Scientist: The target is the UPF0735 ACT domain-containing protein YszB.

Target sequence: MKEETFYLVREDVLPDAMRKTLEVKKLLDRKKADSVADAVQKVDLSRSAFYKYRDAVFPFYTMVKEQIITLFFHLEDRSGALSQLLQAVADSGSNVLSIHQTIPLQGRANVTLSISTSAMEEDIHTLMNKLRKFDFVEKVEILGSGA

Starting binder sequence: NRVQLTPRLNLRLTGSVAEEKRTLDRIRDELIEEMRRRARAKGFTEEQIERIVNSIRQVFDFIFNQVKKRKRENPNGPVYINKRLIFTYEEPSQ

This is the structural model for those sequences.
């Protein structure tokens, strides 16, 4: 069995093809592209380059199991939405450390959560997909770790 | 036009569930009263203020549900709450 070694590399030194590969993965994860062909065209990357790097480059937070992650949400401003959001996050096993909320213009609210993922029973992307399925959740993003 | 309240909850709760609820309800009501005062001073409507108040209530409902869960899991131990709350409400600029 051959083991592969991975290294941490700052984004600003990545060749464009590697950076674009990460962008394609992001588009597919967020369902902003219908296929690999669609996604690679949107970032001006060849299909062959995408498959060359697909299993070779990953976001740093995917490789770390214990971290504080900041999530950003656009929610509809309606009764019970915030409570349901918080409960779903807590049910994943993550620990909510801080809650920031605004009531934005036009009936939508912005919520930013800092969570600890150390006891989380599922990966963060599975949680985000569950959260996106709420009809009151218009957007979910990871803003970063340690923010 | 903007109003903000940034309480930090750093609590060690050692009482019964009923005592812990009363503690959280008192803190919630104090924050709501302060937010109403600030929002009225800034000219927010009563409808806007009620949305703000409902938001604070939902956060505290969540916190109390976590207290109940942790108390069931460890009935003899304290419950620690360390949360940074940021309540920001803003009207559109013209």
């Amino acid at each position: 069995m051959k083991e592969e070694t991975f290294y941490l590399v700052r984004e600003d030194v990545l060749p464009d093809a590697m950076r674009k590969t990460l962008e394609v993965k992001k588009l597919l994860d967020r369902k902003k592209a219908d296929s690999v062909a669609d996604a690679v065209q949107k970032v001006d990357l060849s299909r062959s380059a995408f498959y060359k790097y697909r299993d070779a480059v990953f976001p740093f937070y995917t490789m770390v199991k214990e971290q504080i992650i900041t999530l950003f949400f656009h929610l509809e401003d309606r009764s019970g939405a915030l409570s349901q959001l918080l409960q779903a996050v807590a049910d994943s096993g993550s620990n909510v450390l801080s809650i920031h909320q605004t009531i934005p213009l036009q009936g939508r609210a912005n919520v930013t959560l800092s969570i600890s993922t150390s006891a989380m029973e599922e990966d963060i992307h599975t949680l985000m997909n569950k959260l996106r399925k709420f009809d009151f959740v218009e957007k979910v993003e990871i803003l970063g770790s340690g923010a | 036009n903007r109003v903000q309240l940034t309480p930090r909850l750093n609590l060690r709760l050692t009482g019964s569930v009923a005592e812990e609820k009363r503690t959280l309800d008192r803190i919630r009501d104090e924050l709501i009263e302060e937010m109403r005062r600030r929002a009225r001073a800034k000219g927010f409507t009563e409808e806007q203020i009620e949305r703000i108040v409902n938001s604070i209530r939902q956060v505290f409902d969540f916190i109390f549900n976590q207290v109940k869960k942790r108390k069931r899991e460890n009935p003899n131990g304290p419950v620690y709450i360390n949360k940074r709350l940021i309540f920001t409400y803003e009207e559109p600029s013209q």

All the structures and binding effects here are computed estimates that would need confirming by experiment.

Estimate whether the binder edit Q66E improves, impairs or maintains binding.

Colleague: It likely improves binding. Q66, on the binder's second helix, only grazes target A90, and the glutamate only grazes target N95. The gains lie elsewhere. Binder R51 forms a hydrogen bond to the backbone of target P104, binder V59 settles against target I99, and binder R84 pairs its backbone with that of target L97. The benefit may come from better seating overall, since the new acid's own contact explains little. Q66E is kept, and this candidate becomes the incumbent, the design on which further edits are made.

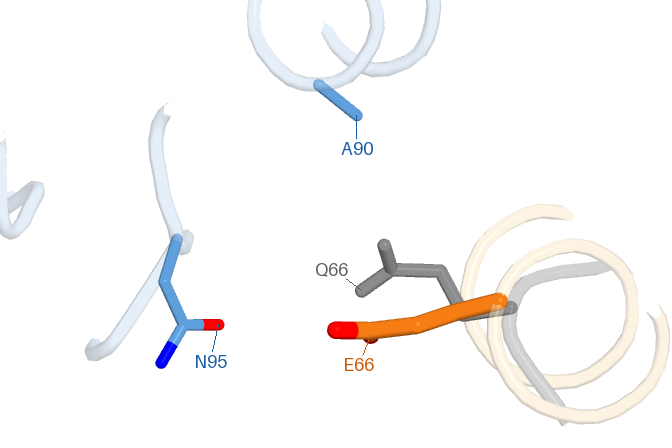
Binder edit Q66E near target A90 and N95, with the old side chain in gray, the new one in orange and the target's residues in blue. Each close-up shows one of several predicted models, with close polar atoms joined by dashes; some don't hold up in repeat predictions, and the text doesn't count them.

Scientist: Does F62L favour or disfavour binding?

Colleague: It is predicted to disfavour binding strongly. F62, also on the second helix, lays its ring against a hydrophobic patch formed by target L86, A90 and V96. Leucine touches target L86, Q87 and A90 but no longer reaches V96. The binder shifts, and despite some new contacts it loses hydrogen bonds from its Q58 and K83 to the target's backbone. I infer that a greasy side chain is not enough, and that the ring's shape matters for spanning the patch. F62 stays.

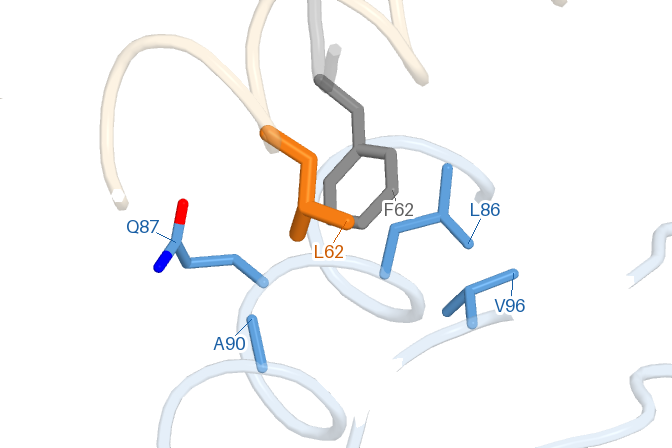
Binder edit F62L, shown with target L86, Q87, A90 and V96.

Scientist: How does the N82V candidate compare with the incumbent in affinity?

Colleague: It is predicted to fall short. N82, on the binder's third strand, brushes target L97, and valine makes only glancing contact with target V96, L97 and S98. Binder K69 gains a salt bridge to target D91, but binder R51 loses its hydrogen bond to target P104, and binder Q58 loses its hold on target L82. Valine generally suits a strand, yet here it seems to bury too little to offset those losses. N82 stays.

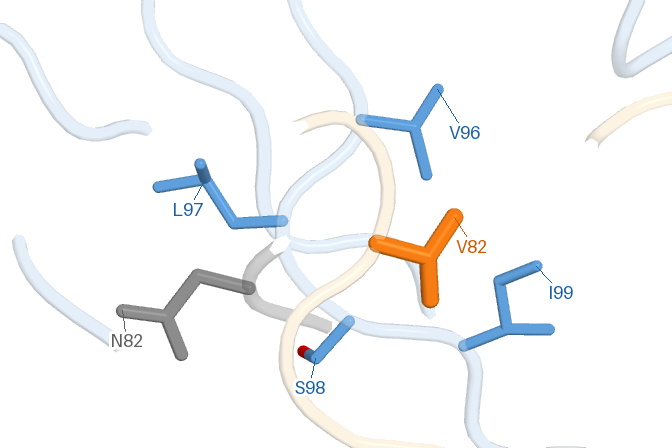
Binder edit N82V with target V96, L97, S98 and I99, the old binder laid onto the new pose.

Scientist: Tell me what F62R does to affinity.

Colleague: It lowers the predicted affinity sharply. The phenylalanine covers target L86, A90 and V96, whereas with arginine the binder finds no reliable placement, so there are no new contacts to describe. A charged group is costly to bury among nonpolar side chains, which is a plausible cause. The edit is dropped.

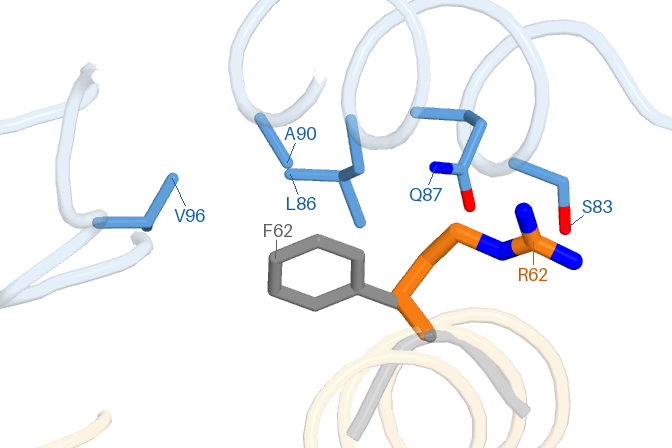
Binder edit F62R with target S83, L86, Q87, A90 and V96, the variant laid onto the earlier design's pose.

Scientist: Would you expect F62W to improve, impair or maintain binding?

Colleague: It likely impairs binding severely. Again the predicted arrangement of the complex is too uncertain to read. Tryptophan is aromatic like phenylalanine, but its double ring may be too bulky for the space by target L86, A90 and V96. With leucine also faring badly, this looks like a site that selects for a close fit. The incumbent stands.

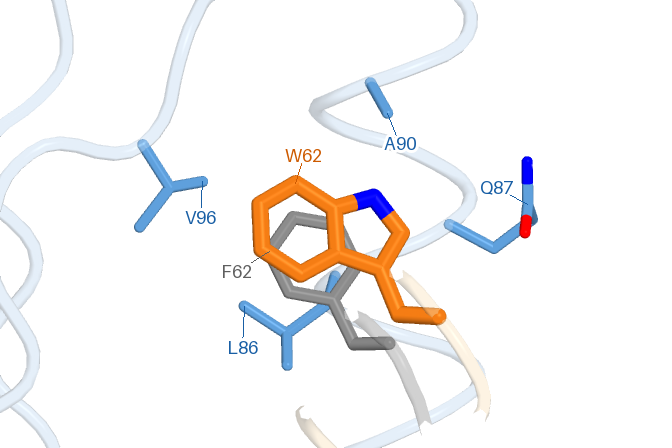
Binder edit F62W, shown with target L86, Q87, A90 and V96.

Scientist: Comment on whether A39G+E66L favours or disfavours binding.

Colleague: The pair is predicted to favour it. Position 39, on the binder's first helix, has no lasting contact with the target as either alanine or glycine. At 66, leucine gives up the glutamate's light touch on target N95. Elsewhere the second helix gains packing, with binder I52 against target I103, binder S55 against target Q101 and binder F62 against target Q87. The effect appears indirect, and I cannot assign it to either edit. Both are carried forward in the new incumbent.

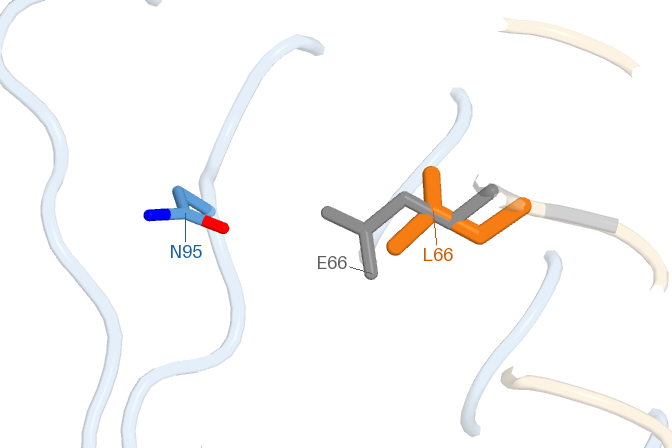
Binder edit E66L, shown with target N95.

Scientist: How does F62Y+L85Q compare with that incumbent?

Colleague: Its predicted affinity falls far short. Tyrosine keeps the ring against target L86, A90 and V96 and adds a hydrogen bond to the V96 backbone, but leaves target Q87. On the binder's third strand, L85 rests against target I99, while glutamine only skims target L97, S98 and I99. The binder moves, its T88 picks up backbone pairing with target I99, and its R51 loses target I103 and P104. That suggests the paired strands slip out of register. The added hydroxyl, the loss of a nonpolar partner for target I99, or both could be responsible. Neither edit is kept.

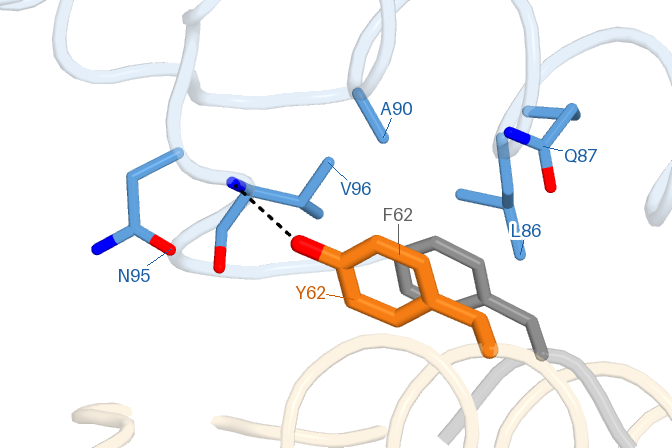
Binder edit F62Y, shown with target L86, Q87, A90, N95 and V96.

Scientist: What does R70H+L85M do to affinity?

Colleague: It lowers it greatly in the prediction. R70, on the binder's second helix, has only a faint contact with target N95, and histidine has no consistent one. Methionine at 85 is still hydrophobic, but it merely grazes target I99, where leucine sits snugly. Both replacements of L85 loosen that contact, so the branched shape may matter. Each comes with another edit, though, so the blame is unsettled. The incumbent is unchanged.

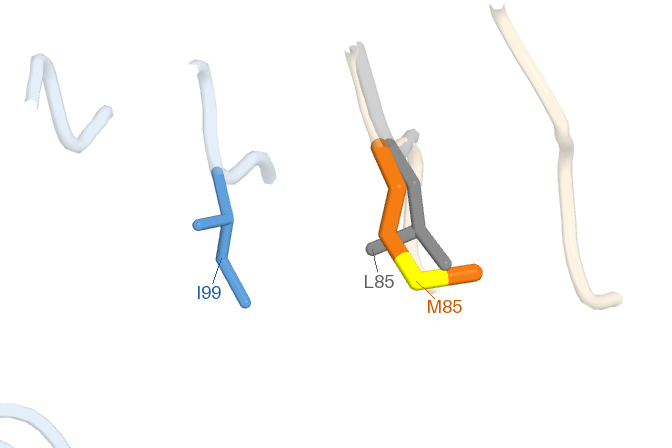
Binder edit L85M, shown with target I99.

Scientist: Estimate whether Y89K improves, impairs or maintains binding.

Colleague: It likely improves binding. Y89, on the binder's third strand, leans on target I103, which lysine scarcely reaches. Binder Q48 now lies against I103 and hydrogen-bonds to its backbone, and binder N65 gains a hydrogen bond to target Q87. Some contacts go, including binder R51 with the backbone of target P104 and binder T88 with target T102. Removing the ring may let the second helix close in around target I103, so giving up a direct contact need not hurt. Y89K joins the incumbent.

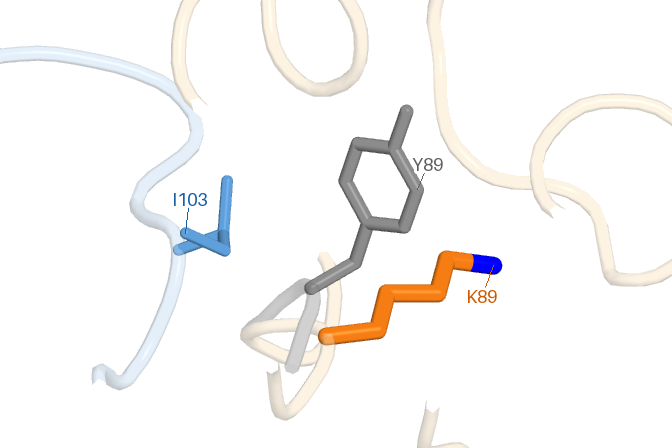
Binder edit Y89K, shown with target I103.

Scientist: Does F87Q favour or disfavour binding?

Colleague: It is expected to disfavour binding heavily. Binder F87 sits on the same strand and presses against target I103. With glutamine there, the prediction gives no trustworthy binding position. A polar amide is a poor partner for isoleucine, and the ring may also help hold the binder's strand in place. F87 stays.

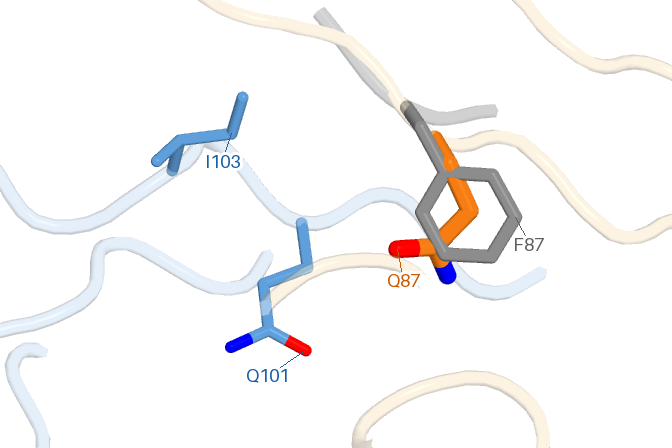
Binder edit F87Q, shown with target Q101 and I103.

Scientist: I would like to know how K83R compares with the incumbent in affinity.

Colleague: It is predicted to fall well short, by a large margin for so conservative an edit. K83, on the binder's third strand, hydrogen-bonds to target N95 and to the backbone of target V96. Arginine keeps the backbone bond and lies against V96, but loses N95. The bond between binder N65 and target Q87 also disappears. The charge is the same, so I infer that lysine's compact tip fits these partners better than arginine's broad, flat one. K83 stays.

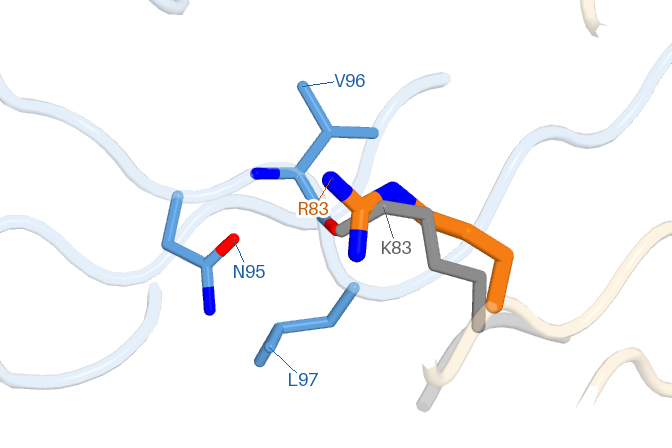
Binder edit K83R, shown with target N95, V96 and L97.

Scientist: Tell me what I52V does to affinity.

Colleague: It leaves the predicted affinity about unchanged. On the binder's second helix, isoleucine and valine both rest against target I103. Binder F44 also comes into contact with I103, perhaps making up for the missing methyl group. With no clear gain, the incumbent keeps I52.

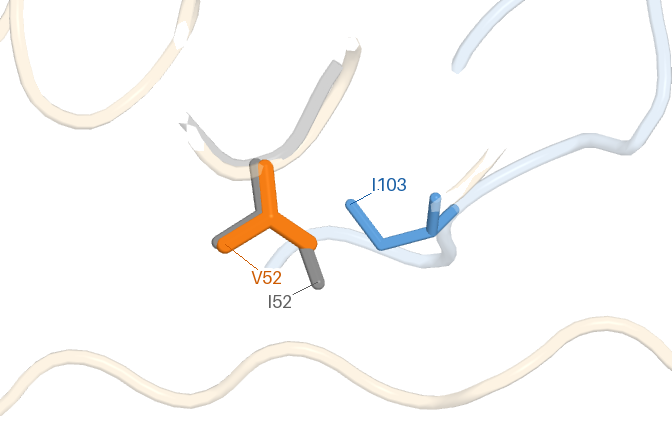
Binder edit I52V, shown with target I103.

Scientist: Is F62R+F87V likely to improve, impair or maintain binding?

Colleague: It likely impairs binding severely. The candidate removes both the ring covering target L86, Q87, A90 and V96 and the ring against target I103, and no dependable complex emerges. F62R alone has that effect on an earlier incumbent, so this says little about valine at 87. Both edits are discarded.

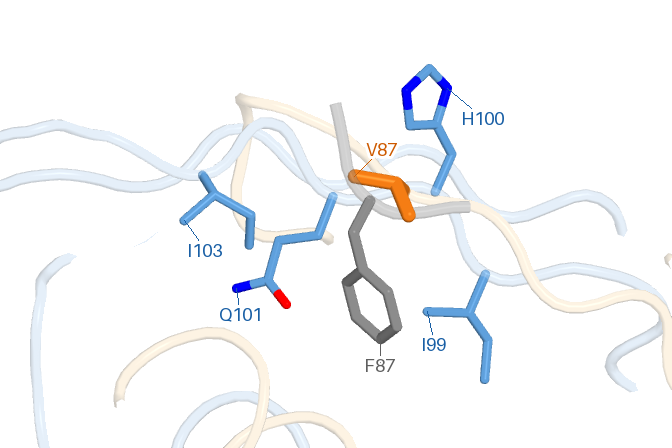
Binder edit F87V with target I99, H100, Q101 and I103, the variant laid onto the earlier design's pose.

Scientist: Comment on whether T88I favours or disfavours binding.

Colleague: It is predicted to disfavour it. T88, on the binder's third strand, pairs its backbone with target Q101 and I103 and hydrogen-bonds to target H100. Isoleucine is also beta-branched and preserves the pairing, but it has no hydroxyl, and the bond to H100 is lost. That probably accounts for the drop. T88 stays.

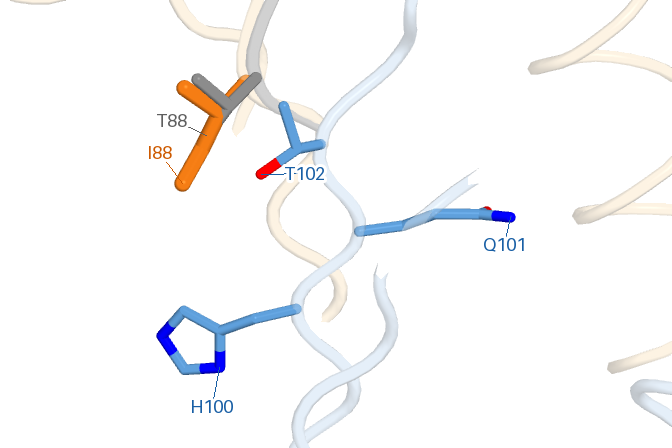
Binder edit T88I, shown with target H100, Q101 and T102.

Scientist: How does Q48W compare with the incumbent?

Colleague: It falls short in predicted affinity. Q48, on the binder's second helix, lies against target I103 and L105 and hydrogen-bonds to the I103 backbone. Tryptophan touches the same residues without that bond. Binder R51 also loses its bond to the backbone of target G107, and binder F87 comes away from target I103. The large ring may crowd its neighbours while giving up a useful polar contact. Q48 stays.

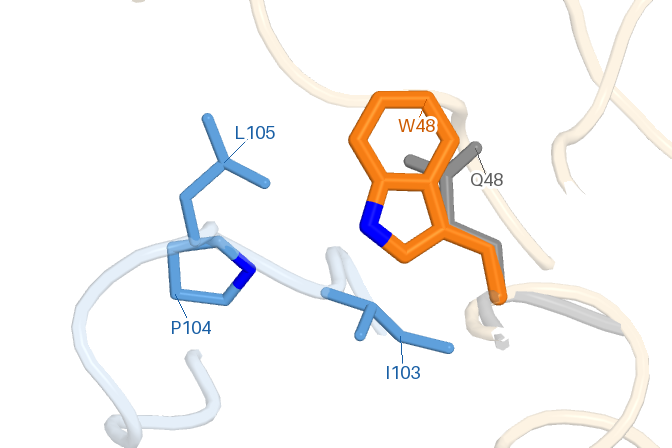
Binder edit Q48W, shown with target I103, P104 and L105.

Scientist: Which design is best overall?

Colleague: The incumbent, which carries A39G+Q66L+Y89K relative to the start. It is predicted to bind far better than the starting design, and its interface is modelled with confidence.

Final binder sequence: NRVQLTPRLNLRLTGSVAEEKRTLDRIRDELIEEMRRRGRAKGFTEEQIERIVNSIRQVFDFIFNLVKKRKRENPNGPVYINKRLIFTKEEPSQ

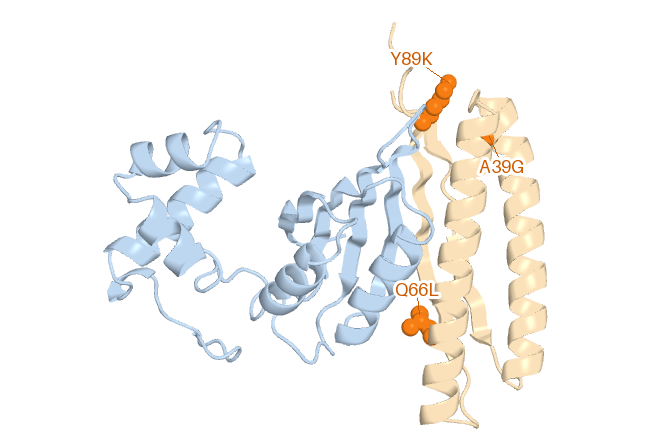
The whole final complex, with the target in pale blue, the binder in pale orange and the side chains that differ from the start as orange spheres.

Scientist: What does this target want from a binder?

Colleague: The predictions favour a strand that pairs with the target's backbone from L97 to I103, here through binder R84, I86, T88 and the adjoining E90, with a helix alongside. They favour phenylalanine at binder 62 for the patch of target L86, A90 and V96, and another at binder 87 against target I103. Leucine at binder 85 appears to suit target I99, though it is never edited alone, and binder 52 accepts isoleucine or valine.

Around these, they favour well-fitted polar side chains: binder K83 for target N95 and the V96 backbone, binder T88 for target H100, and binder Q48 for the backbone of target I103. The salt bridge from binder R51 to target D77 and the hydrogen bonds of binder S55, Q58 and N65 also belong to the modelled interface, but no edit tests them directly.

The gains come from positions at or beyond the rim, such as binder 66 and 89, apparently by letting other residues settle. The predictions argue against resizing or charging the side chain at binder 62, making 87 polar, putting valine at 82, swapping lysine for arginine at 83, and trading the hydrogen bonds at 48 and 88 for hydrophobic bulk.